Side-chain choices in a minibinder for a PRD domain-containing protein

The binder covers a mostly helical surface of a PRD domain-containing protein from Lactobacillaceae, where hydrophobic side chains on the helices and an adjoining loop lie among polar and charged ones.

Target sequence: MSGMDEPWLTEDVQKVLREAHHQAETADALAYVFKLMRQAEIEPTELQLVILINHVSEMVDRSITGEQLPAVEPEMFAGVSPVALNIAGQLVNHLGNLSDSEKYVVSIHFETALQNS

Starting binder, 79 residues: GEEEREENKRAFRELAQTFLMVVVNTLNATEPDKEKKIAMLRDVARKFLKFAKKAMDKKIGELFAEVLPGALEQAEKFL

Predicted structure:
Amino acid sequence: MSGMDEPWLTEDVQKVLREAHHQAETADALAYVFKLMRQAEIEPTELQLVILINHVSEMVDRSITGEQLPAVEPEMFAGVSPVALNIAGQLVNHLGNLSDSEKYVVSIHFETALQNS
Amino acid sequence: GEEEREENKRAFRELAQTFLMVVVNTLNATEPDKEKKIAMLRDVARKFLKFAKKAMDKKIGELFAEVLPGALEQAEKFL
């Protein structure tokens, strides 16, 4: 089943998938993160989602290439909610081969979406 | 187009504001010196920008760079 089966699979999301360097892996990662957000009742706006999925596509690229982003100072992210950090950690673990920095940076997407309500 | 770019800038400003307020709240809880907090926030913001440009698509990174200075100025008011 392809196309618009998921509520978040808009034309913009499908465009990001078509342009991804690793389409199958990116689609798997997006399905995983959509499940996590659904379970946590995180409802990003369409624009927040497009930003997130572009970032996830780049994370997939790095997980495959092994490129490591520079370290960040974890204590500067102490204010991120546990829900956002947990989803970020699960996503990073799912993709594998990513630096700890990926968790902290991607968590901001989930934190921003949590503030929608 | 120009309209889409402006909508995207609004979304990136929201992301930048969220990040900067996370840092502000951390600094307010851990550092008593206002001038030091300002310097630390600016340093973290600069490092985050470099990270974002590398971690995200190039066009997305450039939009983030456009909105970050304004978001930083607003966040500094809370230190």
């Amino acid at each position: 089943m392809s196309g618009m089966d998921e509520p978040w699979l808009t034309e913009d999301v499908q465009k990001v998938l078509r342009e991804a360097h690793h389409q199958a892996e990116t689609a798997d990662a997006l399905a995983y993160v959509f499940k996590l957000m659904r379970q946590a009742e995180i409802e990003p706006t369409e624009l927040q989602l497009v930003i997130l999925i572009n970032h996830v596509s780049e994370m997939v690229d790095r997980s495959i290439t092994g490129e490591q982003l520079p370290a960040v100072e974890p204590e500067m992210f102490a204010g991120v909610s546990p829900v956002a950090l947990n989803i970020a950690g699960q996503l990073v673990n799912h993709l594998g081969n990513l630096s700890d920095s990926e968790k902290y940076v991607v968590s901001i997407h989930f934190e921003t979406a949590l503030q929608n309500s | 187009g120009e309209e889409e770019r402006e909508e995207n800038k609004r979304a990136f400003r929201e992301l930048a504001q969220t990040f900067l307020m996370v840092v502000v709240n951390t600094l307010n809880a851990t550092e008593p010196d206002k001038e030091k907090k300002i310097a630390m926030l600016r340093d973290v913001a600069r490092k985050f920008l470099k990270f974002a440009k590398k971690a995200m698509d190039k066009k997305i990174g450039e939009l983030f760079a456009e909105v970050l200075p304004g978001a930083l100025e607003q966040a500094e008011k809370f230190l």

All structures and shifts in binding described here come from computation, and none has been checked by experiment. Each mutant is made from and compared with the current lead, initially the starting binder. Target residues are labelled as such; all others are the binder's.

What does T18K do in helix 1, where threonine touches target I108 and E111 and hydrogen-bonds to target T112?

Prediction: Binding is expected to weaken, and the model cannot place the mutant reliably. A long, charged lysine probably fits poorly in this partly hydrophobic site.

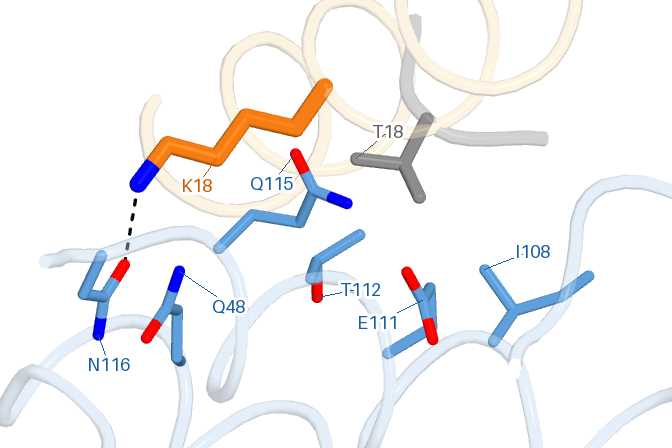
T18K, with the old side chain gray, the new one orange, and target residues including I108, E111 and T112 blue. These views use one predicted model apiece and draw its polar contacts as dashes; only those that persist from model to model count as bonds in the text.

K54 in helix 2 grazes target R62 and L69, while loop residue D57 lies near the like-charged target E58. How does K54R+D57P fare?

Prediction: The calculation strongly favors it, and it becomes the current lead. R54 forms a salt bridge with target E67 and rests against target L69 and P70; P57 meets target E58. Both the new charge pair and relief of repulsion may contribute.

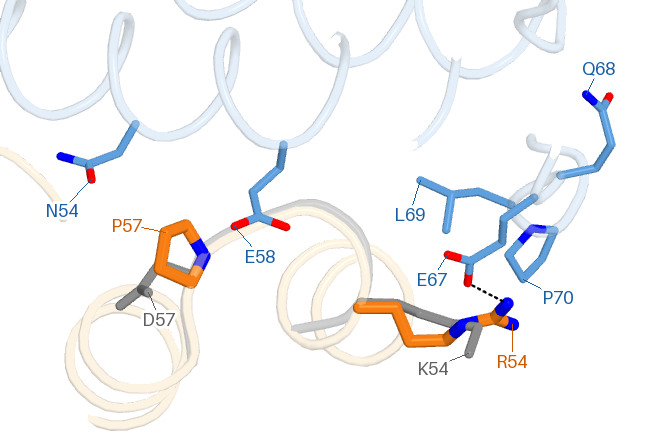
K54R+D57P beside target E58, E67, L69 and P70.

What follows from R54E+I60S, which replaces that bridging arginine and a helix 3 isoleucine touching target N54?

Prediction: The mutant is much less likely to bind, by the model, and has no dependable bound arrangement. Glutamate may repel target E67, and serine offers less packing surface, but their effects are not separated.

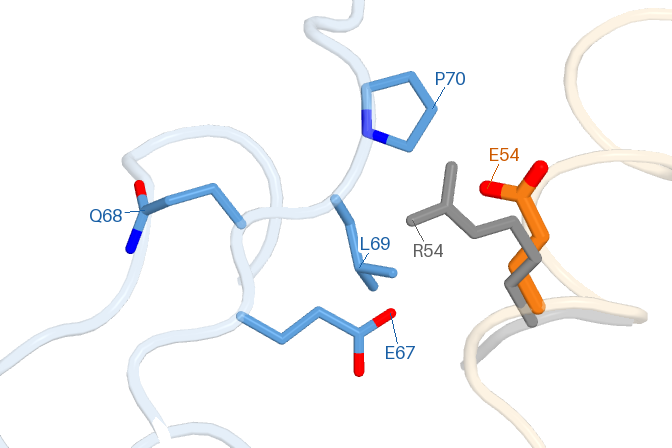
R54E laid onto the current lead's pose, near target E67, L69 and P70.

The backbone of A55 in helix 2 hydrogen-bonds to target R62. What is the effect of A55S?

Prediction: It is predicted to impair binding greatly. Serine loses that bond and only brushes target H55, E58, R62 and L69. Its hydroxyl may be awkward to accommodate here.

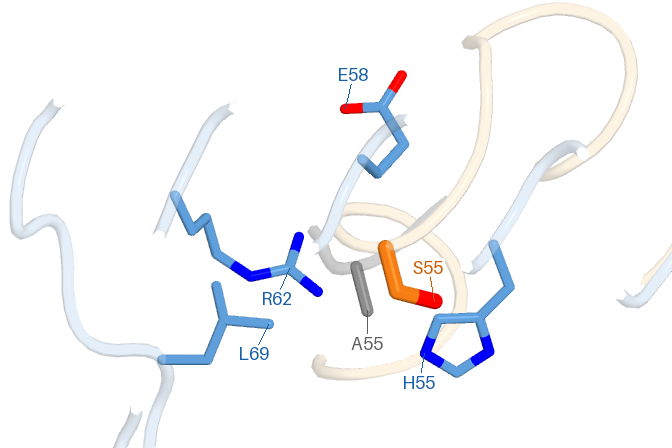
A55S among target H55, E58, R62 and L69.

How does R54P compare, given arginine's contacts with target E67, L69 and P70?

Prediction: The calculation strongly disfavors it. Proline makes no lasting target contact, F48 loses target V105, and F51 loses target L69. Besides removing the salt bridge, proline probably distorts helix 2.

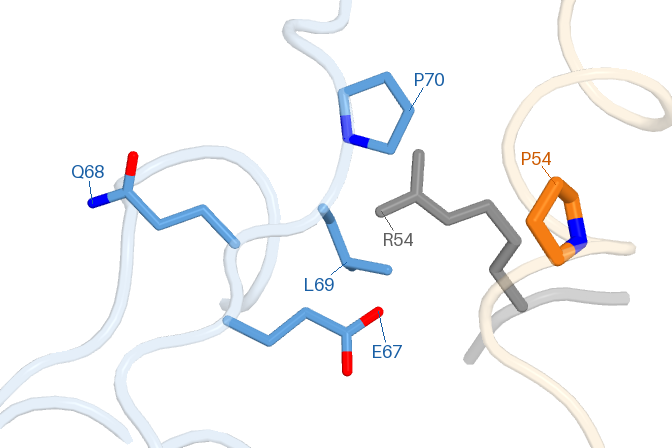
R54P beside target E67, L69 and P70.

F12 in helix 1 leans on target I51. What happens with F12L?

Prediction: Modelled binding improves greatly, making this the current lead. Leucine still touches target I51, now joined by N8. F19 gains target M76 and F48 gains target F77, while V23 and L27 leave target M76. The smaller side chain may let the helices settle more snugly.

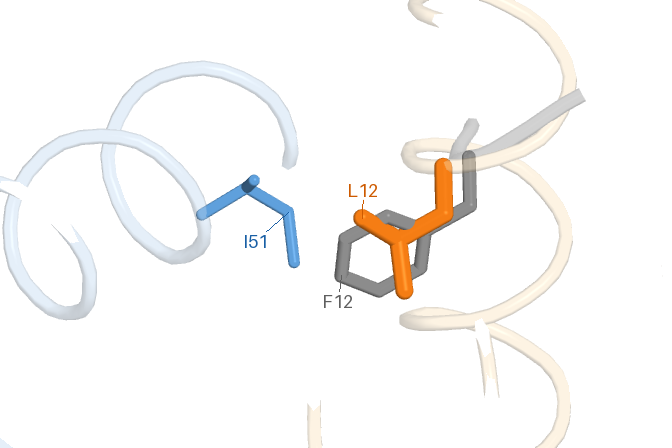
F12L next to target I51.

In helix 2, V44 touches target M76 and A52 has no consistent target partner. What does V44A+A52I do?

Prediction: It is predicted to improve binding, and both mutations join the current lead. A44 keeps target M76, I52 skims target V105, and F48 gains target I108. Redistributing bulk may seat the helix better, though neither mutation can be credited alone.

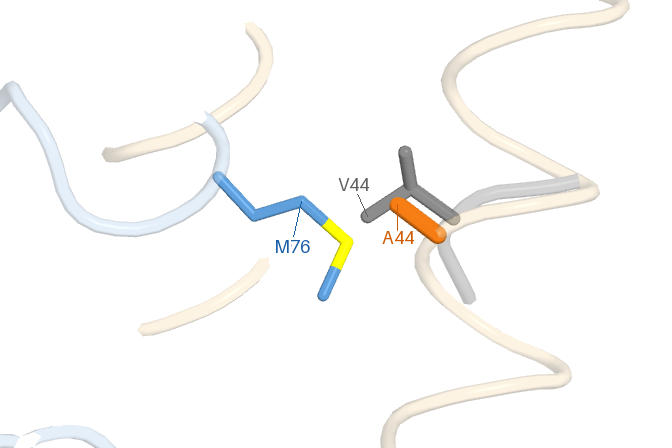
V44A next to target M76.

L12 contacts target I51, while E14 in helix 1 hydrogen-bonds to target Q48 and touches target T112. How does L12Q+E14F fare?

Prediction: Binding becomes far less likely, by the model. Q12 retains target I51, but N8 loses it; F14 meets target T112 and Q115 without the hydrogen bond. Either that missing bond or a polar group against isoleucine could be costly.

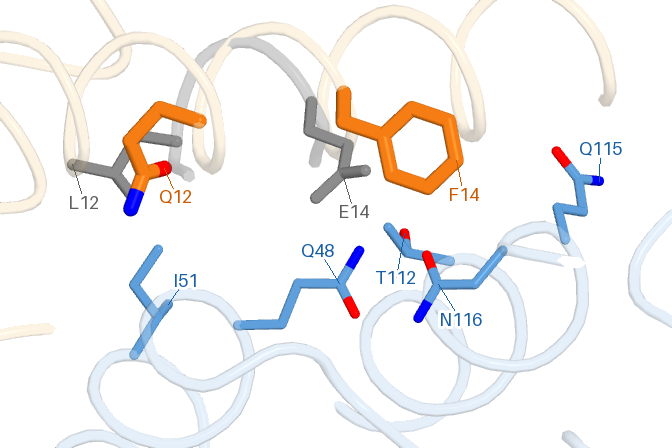
L12Q+E14F with target Q48, I51, T112 and Q115.

E7 in helix 1 touches target L47 near the like-charged target D12. F51 in helix 2 contacts target L69, V72, S101 and V105. What about E7V+F51V?

Prediction: Computed binding is about the same, so the current lead stays. V7 keeps target L47, and V51 keeps all its partners except target S101. The mutations may be neutral or may offset each other.

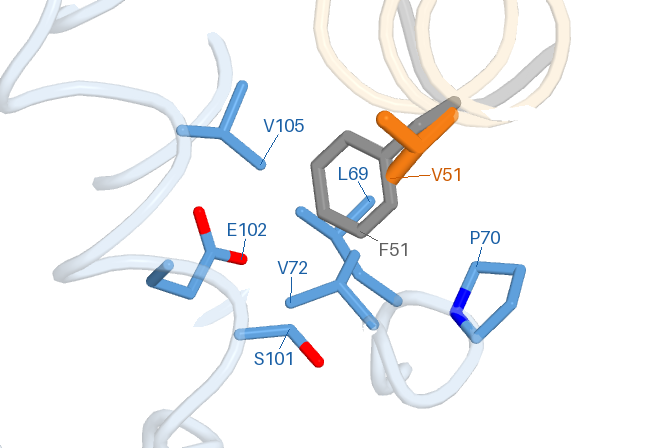
F51V among target L69, V72, S101 and V105.

What does E7F do at the same site beside target D12 and L47?

Prediction: The calculation shows no clear preference. The ring reaches target E46, L47 and V50 and removes the like-charge pairing, suggesting that neither extra packing nor charge relief matters much here.

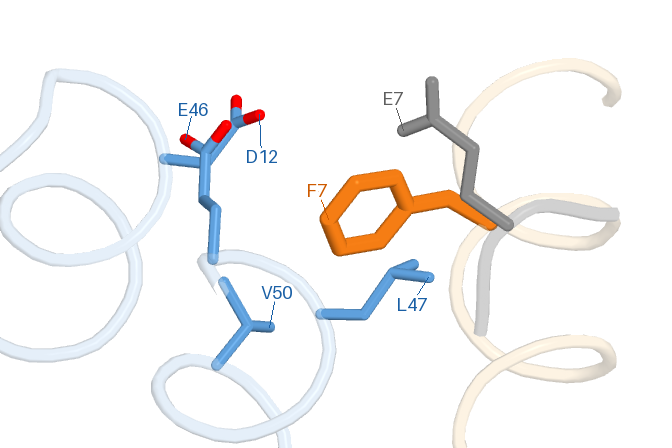
E7F with target D12, E46, L47 and V50.

F19 in helix 1 nestles against target M76, F77 and I108, and F51 spans target L69, V72, S101 and V105. How does F19D+F51L compare?

Prediction: It is predicted to impair binding. D19 keeps only target I108, and L51 only target V72 and V105. A charge in the hydrophobic patch is a plausible cause, although F51L may contribute.

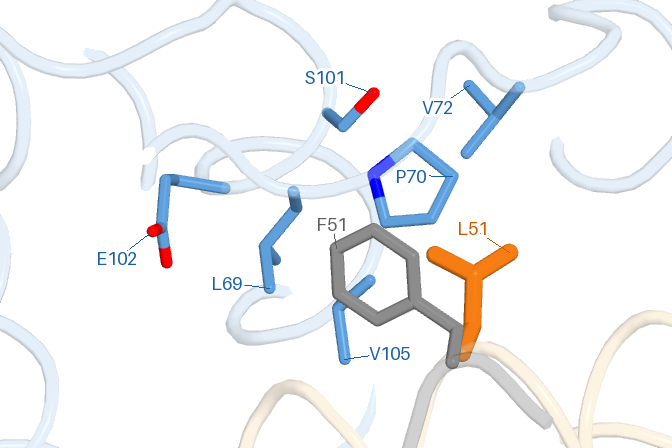
F51L among target L69, V72, S101 and V105.

In helix 1, E7 rests on target L47, which R10 scarcely reaches. What comes of E7Q+R10I?

Prediction: Expected binding is essentially unchanged. Both new side chains contact target L47, while E14 loses target T112. Added contact in this region again seems to count for little.

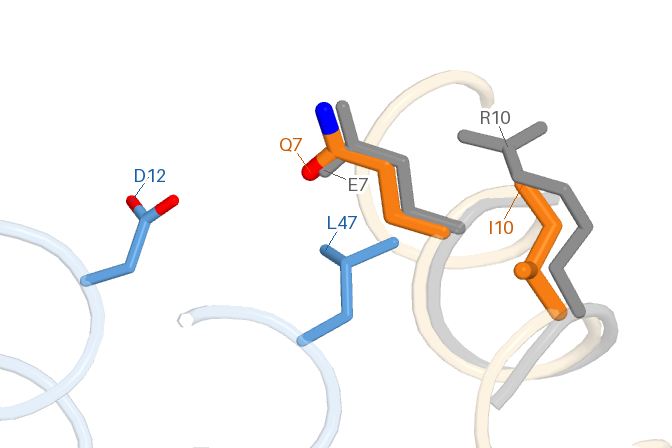
E7Q+R10I near target D12 and L47.

What does F19R+P57E do, when F19 contacts target M76, F77 and I108, and P57 contacts target N54 and E58?

Prediction: It is heavily disfavored by the calculation, which finds no trustworthy placement. Arginine would bring charge into the hydrophobic patch, and glutamate could restore repulsion with target E58.

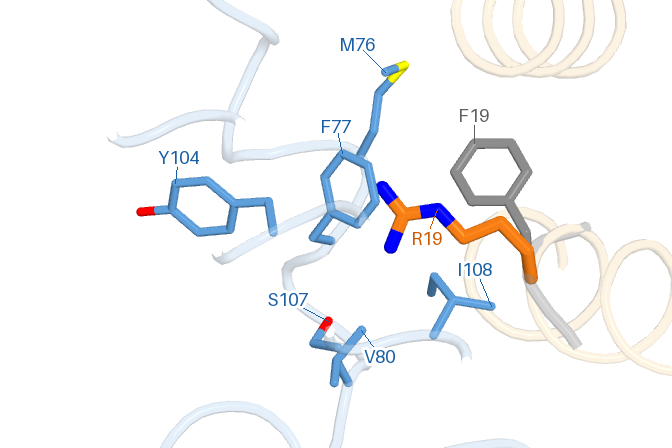
F19R laid onto the current lead's pose, near target M76, F77 and I108.

How does F51V alone fare, replacing the ring that meets target L69, V72, S101 and V105?

Prediction: It is about as likely to bind as the current lead, by the model. Valine keeps target V72 and V105. F48 loses target V105, but A55 takes over target L69 from R54, whose backbone hydrogen-bonds to target R62, perhaps compensating.

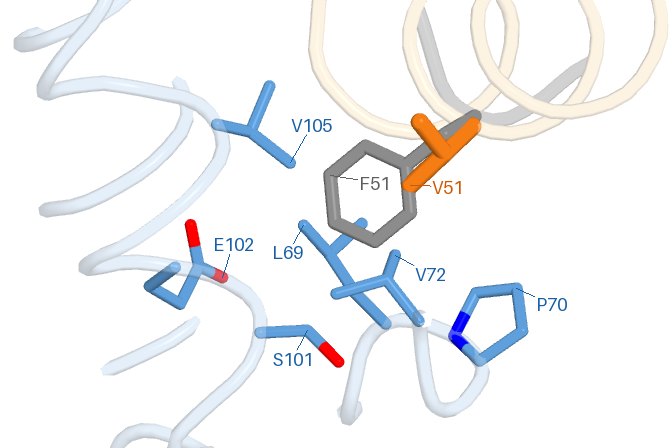
F51V with target L69, P70, V72 and V105.

What happens with F51I+M56F, which changes that same ring and a loop methionine touching target N54 and H55?

Prediction: Modelled binding holds level. The binder's I51 contacts target L69, P70, V72 and V105, and F56 contacts target H55 and H109. Both sites appear to accept another hydrophobic shape, at least in combination.

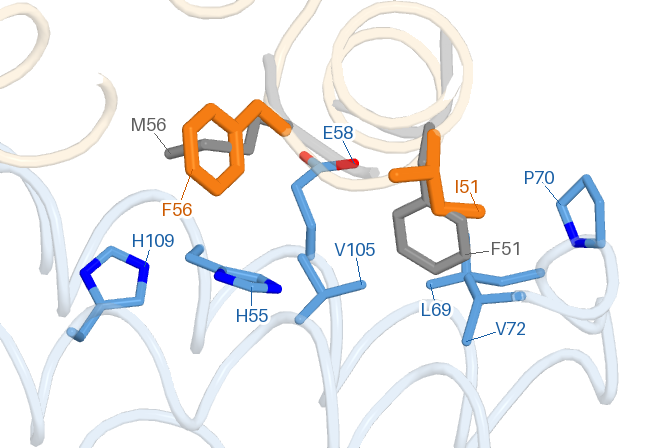
F51I+M56F among target H55, L69, V72, V105 and H109.

N8 in helix 1 touches target I51, and E14 engages target Q48 and T112. What is the effect of N8R+E14D?

Prediction: Little changes in computed binding. R8 keeps target I51, while the shorter D14 loses the hydrogen bond to target Q48 and only grazes target T112. That bond thus seems dispensable, pointing to L12Q or the bulky F14 as the earlier problem.

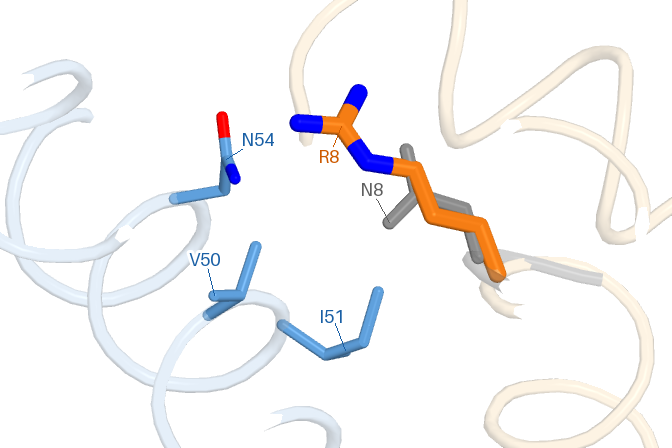
N8R beside target V50, I51 and N54.

What does F51Y do by adding a hydroxyl to the ring against target L69, V72, S101 and V105?

Prediction: The calculation rates it about equal to the current lead. Tyrosine keeps those contacts and hydrogen-bonds to target S101 and the backbone of target E102. These bonds may merely repay the cost of shedding water.

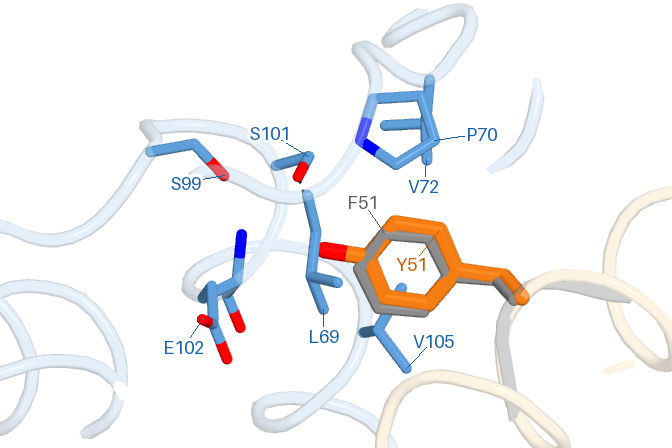
F51Y with target L69, V72, S101, E102 and V105.

The best design overall carries F12L+V44A+A52I+K54R+D57P. Its interface is confidently modelled, and it is predicted to bind far better than the start.

Final sequence: GEEEREENKRALRELAQTFLMVVVNTLNATEPDKEKKIAMLRDAARKFLKFIKRAMPKKIGELFAEVLPGALEQAEKFL

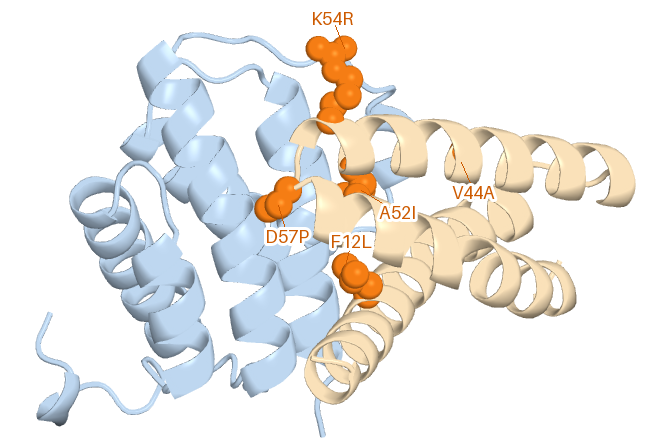
The final complex, with the target pale blue, the binder pale orange, and side chains that differ from the start as orange spheres.

Against this target, the predictions favor a hydrophobic center: leucine rather than phenylalanine at 12 against target I51, F19 and F48 around target F77 and I108, and A44 combined with I52. Beside it, they favor T18 hydrogen-bonding to target T112, alanine at 55, and R54 bridging to target E67 together with an uncharged P57 by target E58. Position 51 accepts several hydrophobic or aromatic side chains, and position 7 is permissive. The calculations disfavor lysine at 18, proline at 54 and serine at 55, along with combinations that put charge at 19, glutamine at 12, or an acid at 54 or 57.